User: A phenylalanine sits beside an arginine at this site on a predicted DNA-binding protein from Deinococcus. How does the nanobody meet it?

Target: MMTELPKLGTPARHALSELGITCLEDLTRFSRAQIGNLHGVGPRTMSLLQAALSARGLSFQTAEAQVNAAKAKKAERNKP

Starting nanobody: QVQLVESGGGLVQAGGSLRLSCAASGFTVSNHFMGWYRQAPGKQRELVAAIFEDGSTNYADFVKGRFTISRGNAKNTVYLQMNSLSVEDTAVYYCATLGPDPRTGRYVLYWGQGTQVTVSS

This is the structural model for those sequences.
């Protein structure tokens, strides 16, 4: 299920599209720091994205979730 | 220091296949966003395929199932398998990753130098 991104300015749309982010669900694969520190993404854009994510019960990837995902992929790679 | 080196480009006849490789150093491909992009003469660079940290993928609409992005984690390399090539696929192909700039702490795309793909009719 894909949820449309909120209306964003051109620099923000370009920055997100360069990362393959075309829907809200794609943002959950990145941390808040990764998106918030992109060229073209400022505080206004972050407020819009955070509000849209919260409205859908979604969130940026947390540091704990990134660590757990990395551990799971490493374990999967090592299995016969 | 992040480095990306593309290889595997060349001249191929329409309908043919190529496998592009992106060898990474300075980071581990399995834990990072990786993307393949292309730029044809006179056109803007465009995303072809992306693979996310969780292993999920997105493809540009024009790919239409012809290309596959994958990781070779043991070789710290990302691949683009390109099948059923046509003249419209002629371009310089780049790989990129998202990472922090150590000078500013901001996240930026790091680009390789590119590899030429030329499809002849």

Reply: Binder Phe33, Phe52 and Leu98 gather around that residue, target Phe30, with Phe52 also lying against target Arg29. Numbering is sequential along each chain, rather than by an antibody scheme. Every structure and outcome here is computed, and none is measured.

User: Is the nanobody worse at binding with p.Phe52Met/p.Arg106Gln?

Reply: Yes, it is predicted to be worse. Binder Phe52 starts against target Arg29 and Phe30, and binder Arg106 against target His39. The variant has no reliable pose, and neither substitution can be blamed alone. The start remains the working design.

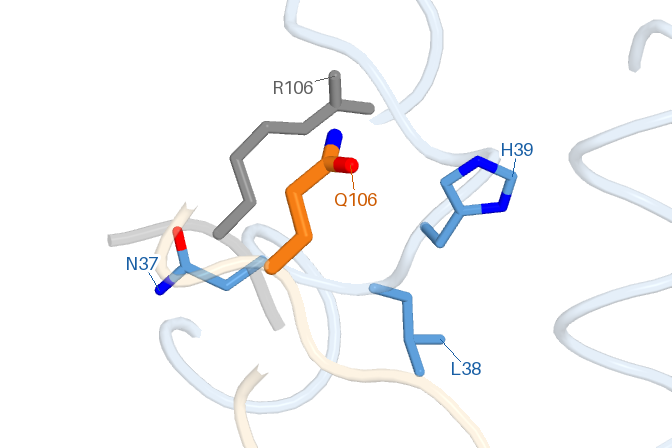
The p.Arg106Gln site, with the old side chain gray, the new one orange, and target Asn37, Leu38 and His39 blue. Throughout, dashed lines are the polar contacts of just the one model drawn; the discussion ignores those that don't recur across predictions.

User: Identify the impact of p.Phe33Trp/p.Leu109Tyr.

Reply: Predicted binding strength decreases. Binder Phe33 rests on target Leu19 and Phe30, and binder Leu109 on target Glu18 and Leu19. Larger rings may crowd this patch, though the variant cannot be placed with confidence.

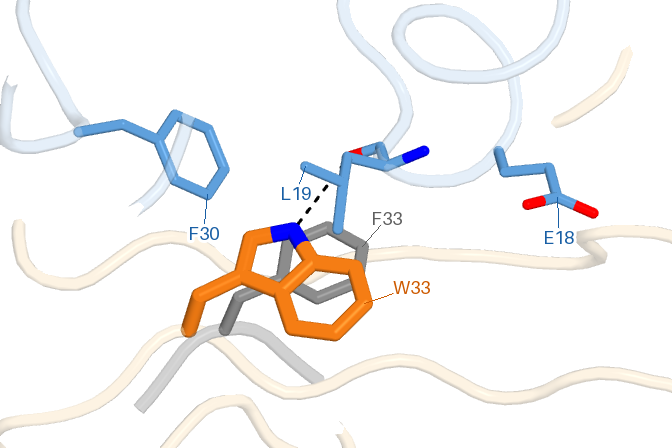
The p.Phe33Trp site with target Glu18, Leu19 and Phe30.

User: Might p.Val29Ser/p.Asp54Asn be expected to bind more poorly?

Reply: No; binding is expected to be similar. Binder position 29 has no lasting target contact either way. Binder Asp54 only grazes target Arg29, so asparagine has little to lose, although binder Leu98 also slips off target Gln34. The working design stays.

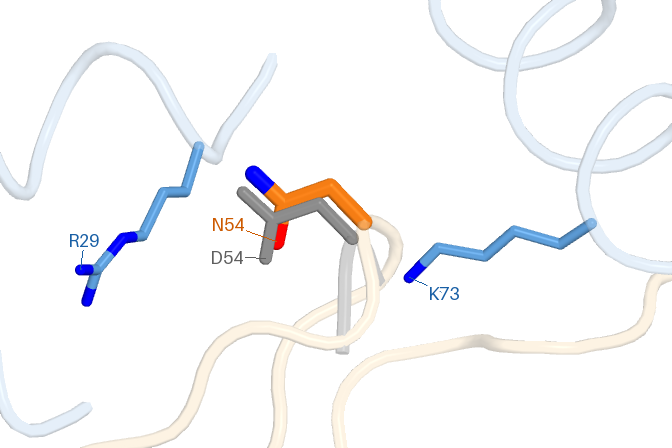
The p.Asp54Asn site with target Arg29 and Lys73.

User: Explain what p.Phe52Leu/p.Arg106Glu does.

Reply: It leaves modelled binding about unchanged and is not kept. Binder Leu52 preserves the packing against target Arg29 and Phe30, and binder Glu106 adds a hydrogen bond to target His39. Two losses may offset that: binder Ser56's hydrogen bond to target Arg29 and binder Leu98's contact with target Gln34.

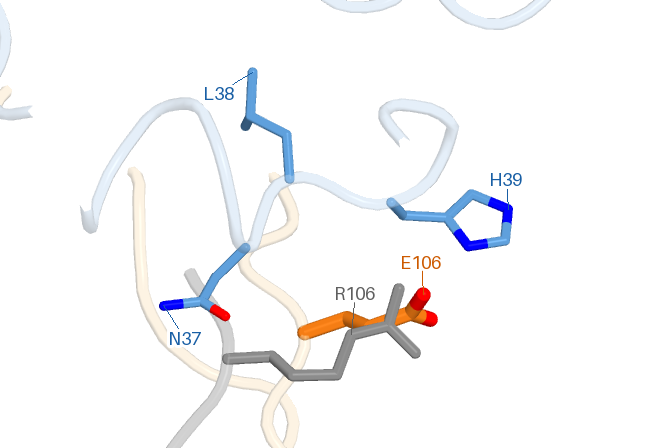
The p.Arg106Glu site with target Asn37, Leu38 and His39.

User: Should p.Phe52Glu/p.Gly55Glu go into affinity maturation?

Reply: Optional; predicted binding seems unaffected, so the working design stays. Binder Glu52 retains the ring's packing partners and adds a salt bridge to target Arg29. Binder Glu55 lies against target Ala70, Lys73 and Lys74, where glycine only brushes Lys73. Neighbouring contacts grow too, but binder Ser56, Leu98 and Leu109 let go of target Arg29, Gln34 and Leu19 respectively, perhaps cancelling the gains.

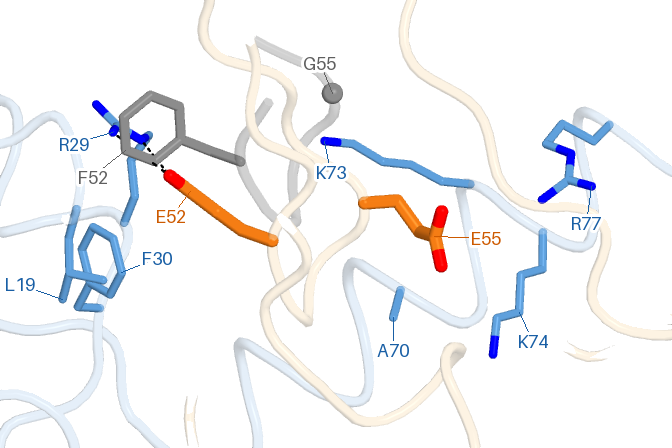
The p.Phe52Glu/p.Gly55Glu sites with target Arg29, Phe30, Ala70, Lys73 and Lys74.

User: Is p.Leu98Ile/p.Tyr107Asn worse than the working design?

Reply: Yes, predicted binding is worse. Binder Leu98 nestles against target Leu19, Phe30 and Gln34, while binder Tyr107 covers target Ala33, Gln34 and Asn37. No dependable pose emerges, but altered branching or the missing ring could loosen that fit.

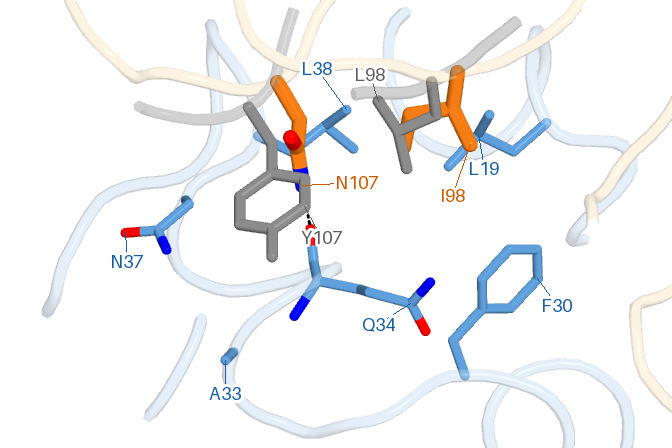
The p.Leu98Ile/p.Tyr107Asn sites with target Leu19, Phe30, Ala33, Gln34 and Asn37.

User: What is the impact of p.Ser56Gly/p.Arg106Glu?

Reply: Predicted binding strength increases, and this becomes the working design. The contacts do not explain it: binder Gly56 gives up serine's hydrogen bond to target Arg29, and binder Glu106 only skims target Asn37 and His39. Shedding a positive charge might suit this basic target, but the same substitution brings no net gain alongside p.Phe52Leu.

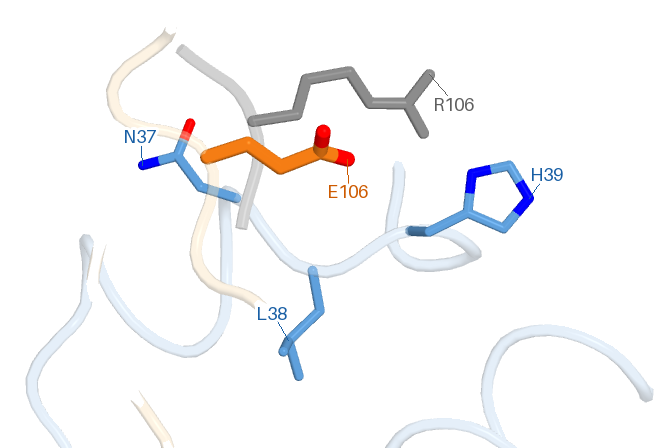
The p.Arg106Glu site with target Asn37, Leu38 and His39.

User: Might p.Phe33Leu/p.Asn58Leu bind more poorly?

Reply: Yes, far poorer binding is expected. Binder Asn58 hydrogen-bonds to target Asp26 and the backbone of target Gly20, which a leucine side chain cannot do. Binder position 33 also loses its ring against target Leu19 and Phe30. Either could matter, and the new pose is uncertain.

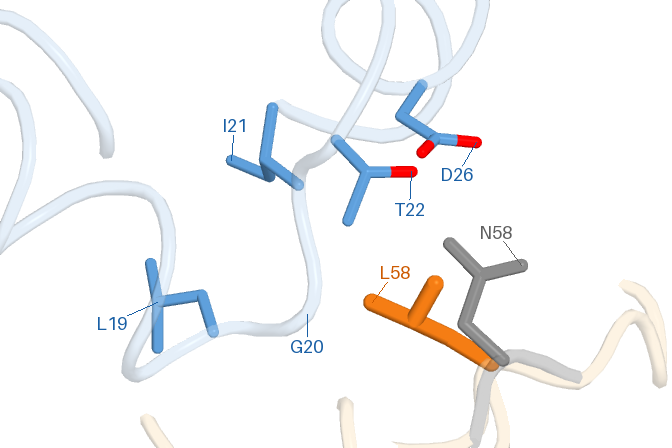
The p.Asn58Leu site, laid onto the earlier design's pose, with target Gly20, Thr22 and Asp26.

User: What does p.Ser30Thr/p.Phe33Ile do to binding?

Reply: It greatly impairs predicted binding. Binder Ser30 has no persistent target contact, so suspicion falls on replacing binder Phe33, whose flat ring may fit target Leu19 and Phe30 better than a branched chain. That is an inference, as the substitutions come together and yield no trustworthy pose.

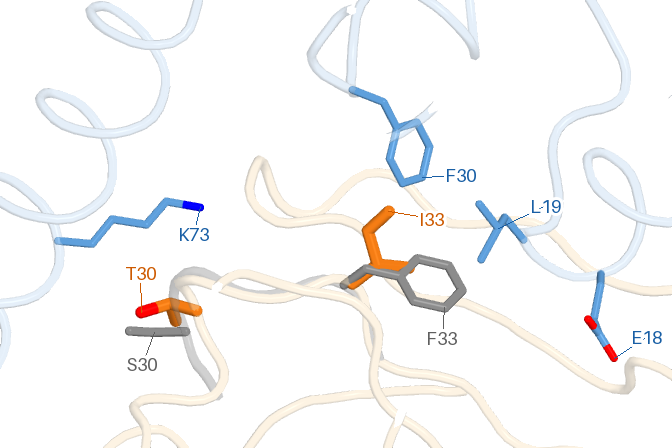
The p.Ser30Thr/p.Phe33Ile sites, laid onto the earlier design's pose, with target Leu19, Phe30 and Lys73.

User: Should p.Gly56Leu/p.Leu109Ile be carried forward?

Reply: No; it seems to undermine predicted binding severely. Leucine adds bulk where binder Gly56 just reaches target Arg29, and isoleucine reshapes binder position 109 against target Glu18 and Leu19. Either may fit badly, but the variant's placement is unresolved.

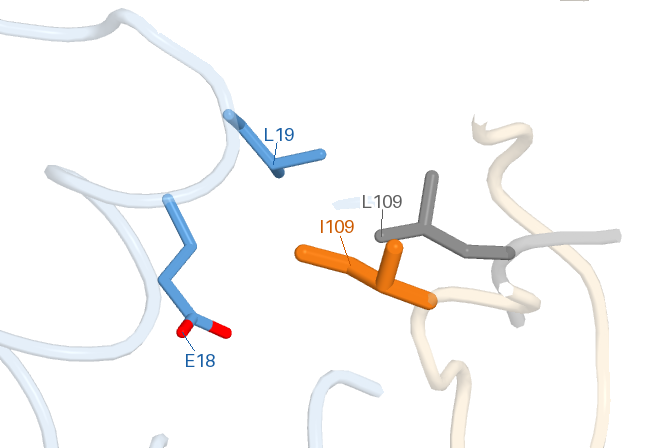
The p.Leu109Ile site with target Glu18 and Leu19.

User: Is p.Asn31Asp/p.Glu106Leu worse at binding?

Reply: No, it is predicted to be far better and becomes the working design. Binder Leu106 settles against target Asn37, which glutamate only brushes. Binder Asp31 lightly touches target Ala70, where asparagine has no stable contact. Closer packing and an acid near the target's lysine-rich tail may both help; this step does not separate them.

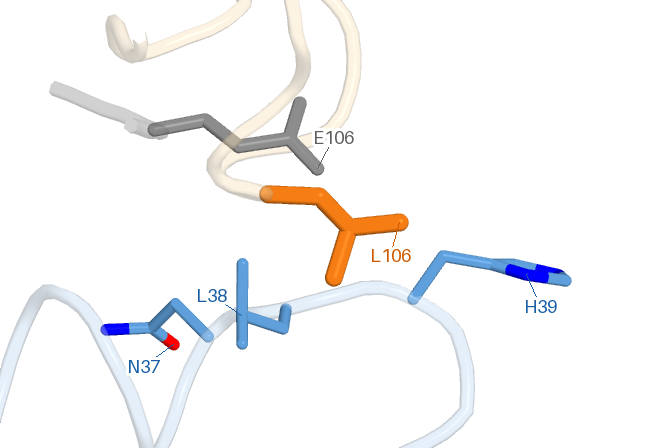
The p.Glu106Leu site with target Asn37, Leu38 and His39.

User: Identify the impact of p.Asp54Arg/p.Leu109Phe.

Reply: Computed binding strength decreases sharply. In the working design, binder Asp54 now forms a salt bridge with target Arg29, so arginine would bring like charges together. Phenylalanine may also be too bulky where binder Leu109 meets target Glu18. There is no reliable pose to confirm either idea.

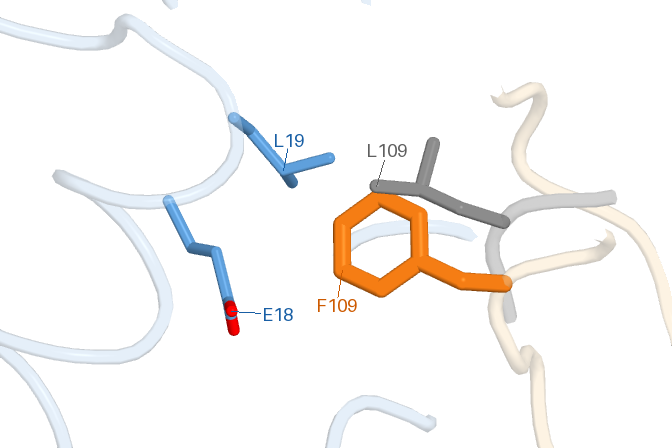
The p.Leu109Phe site with target Glu18 and Leu19.

User: Might p.Glu53Val/p.Leu98Gly bind more poorly?

Reply: Yes, much poorer binding is expected. Valine cannot make binder Glu53's side-chain hydrogen bond to target Gln66. Glycine removes binder Leu98's side chain from target Leu19, Phe30 and Gln34, plausibly leaving a hollow, though the variant's own contacts are uncertain.

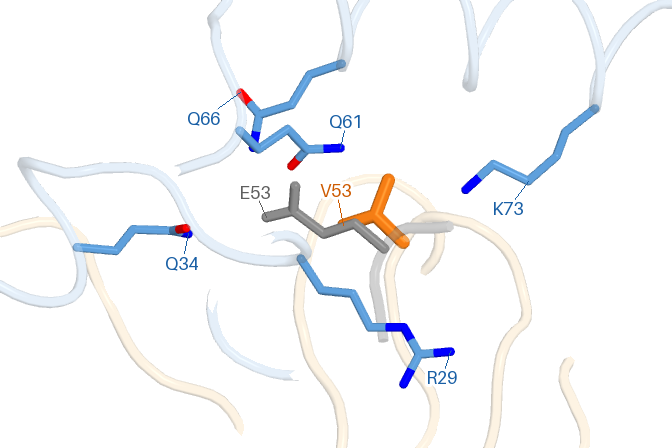
The p.Glu53Val site, laid onto the earlier design's pose, with target Arg29, Gln61, Gln66 and Lys73.

User: Explain what p.Gly105Ser/p.Tyr107Arg does.

Reply: It strongly impairs modelled binding. Binder Arg107 keeps the backbone-to-backbone hydrogen bond with target Asn37 and leans on that residue, but loses tyrosine's cover of target Ala33 and Gln34. Binder Ser105 lacks glycine's faint touch on target Asn37. Binder Leu98 trades target Phe30 for Leu38, and binder Leu106 leaves target Asn37, suggesting that the whole CDR3 loop sits differently.

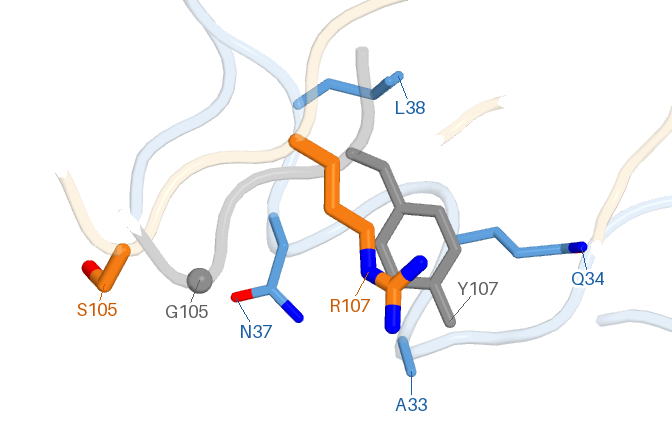
The p.Gly105Ser/p.Tyr107Arg sites with target Ala33, Gln34, Asn37 and Leu38.

User: Should p.His32Asn/p.Asp54Asn go into affinity maturation?

Reply: No; it seems to weaken predicted binding. Binder position 32 has no steady partner before or after, while neutral Asn54 loses the salt bridge and packing with target Arg29. The earlier step with p.Asp54Asn has no such bridge to lose, which may explain the different outcomes.

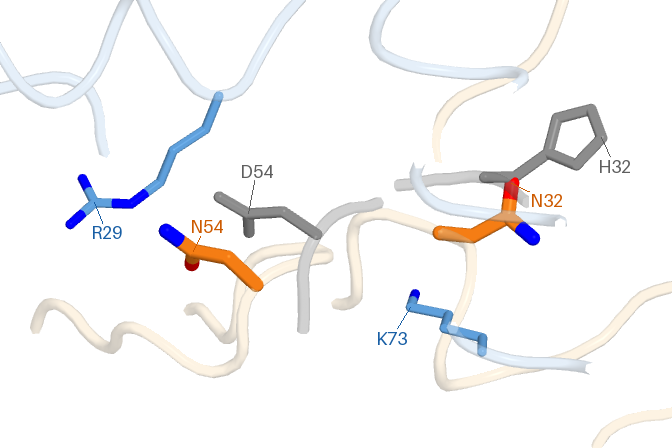
The p.His32Asn/p.Asp54Asn sites with target Arg29 and Lys73.

User: Is p.Glu53Ser/p.Gly105Thr worse than the working design?

Reply: No, it is predicted to bind better, and both substitutions are kept. Binder Ser53 gives up hydrogen bonds to target Gln66 and Lys73 and merely grazes target Arg29 and Gln61. Binder Thr105, like glycine, hardly touches target Asn37. Binder Arg71 is no longer near target Lys73, possibly easing repulsion, but the contacts otherwise offer little explanation.

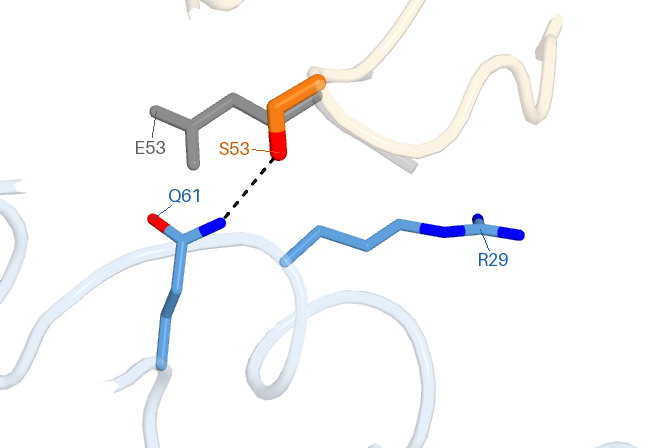
The p.Glu53Ser site, with the old binder laid onto the new pose, and target Arg29 and Gln61.

User: What is the impact of p.Ala50Leu/p.Asn58His?

Reply: Predicted binding strength falls steeply, so the working design stays. Binder Ala50 just reaches target Leu19 and Gly20, where leucine may lack room. Histidine may not reproduce binder Asn58's hydrogen bonds to target Gly20 and Asp26. Without a credible pose, both reasons are tentative.

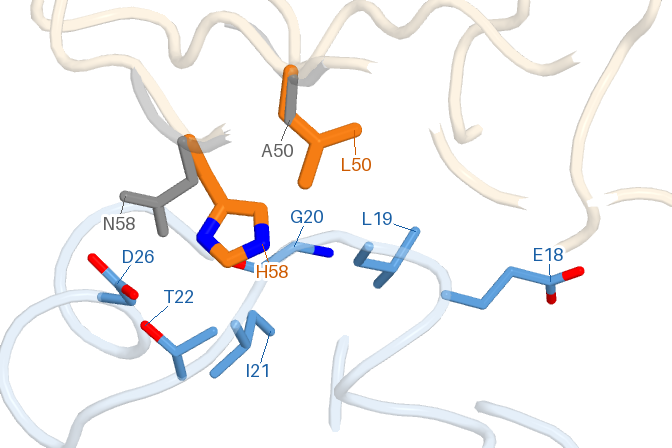
The p.Ala50Leu/p.Asn58His sites, laid onto the earlier design's pose, with target Leu19, Gly20 and Asp26.

User: Which design is best overall?

Reply: The one carrying p.Asn31Asp/p.Glu53Ser/p.Ser56Gly/p.Gly105Thr/p.Arg106Leu. It is predicted to bind far better than the start, with a confidently modelled interface.

Its sequence: QVQLVESGGGLVQAGGSLRLSCAASGFTVSDHFMGWYRQAPGKQRELVAAIFSDGGTNYADFVKGRFTISRGNAKNTVYLQMNSLSVEDTAVYYCATLGPDPRTTLYVLYWGQGTQVTVSS

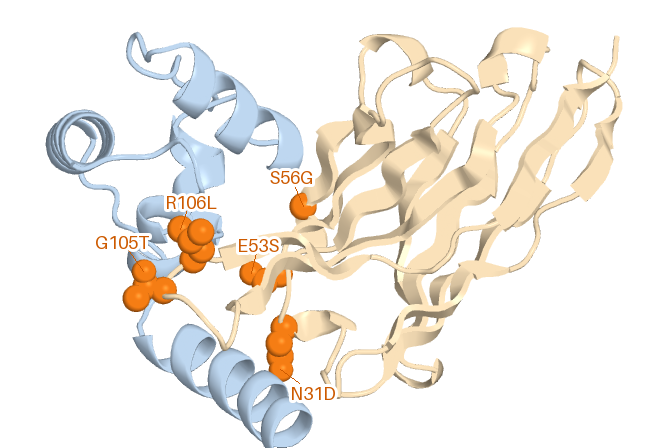
The final complex, target pale blue and binder pale orange, with side chains that differ from the start as orange spheres.

User: What does this target want from a binder?

Reply: The predictions favor a closely fitted hydrophobic centre, with binder Phe33 and Leu98 on target Leu19 and Phe30. Beside it, binder Tyr107 covers target Ala33 and Gln34, and binder Leu109 meets target Glu18. Binder Phe52 also packs here but seems more tolerant: variants with leucine or glutamate hold level, though one with methionine does not.

Around the centre, they favor polar anchors: binder Asn58 bonding to target Gly20 and Asp26, and an acidic binder Asp54 paired with target Arg29. Binder Tyr37 bonds to the backbone of target Glu18, although no step tests it. At the binder's rim, the favored combination is Asp31, small residues at 53 and 56, Thr105 and Leu106, none tested alone.

They argue against resizing or rebranching binder positions 33, 98 and 109, removing the ring at 107, replacing Asn58, losing the bridging acid at 54, or adding bulk at 50 and 56, with each warning drawn from paired substitutions. Extra contacts at the rim do not by themselves bring stronger predicted binding.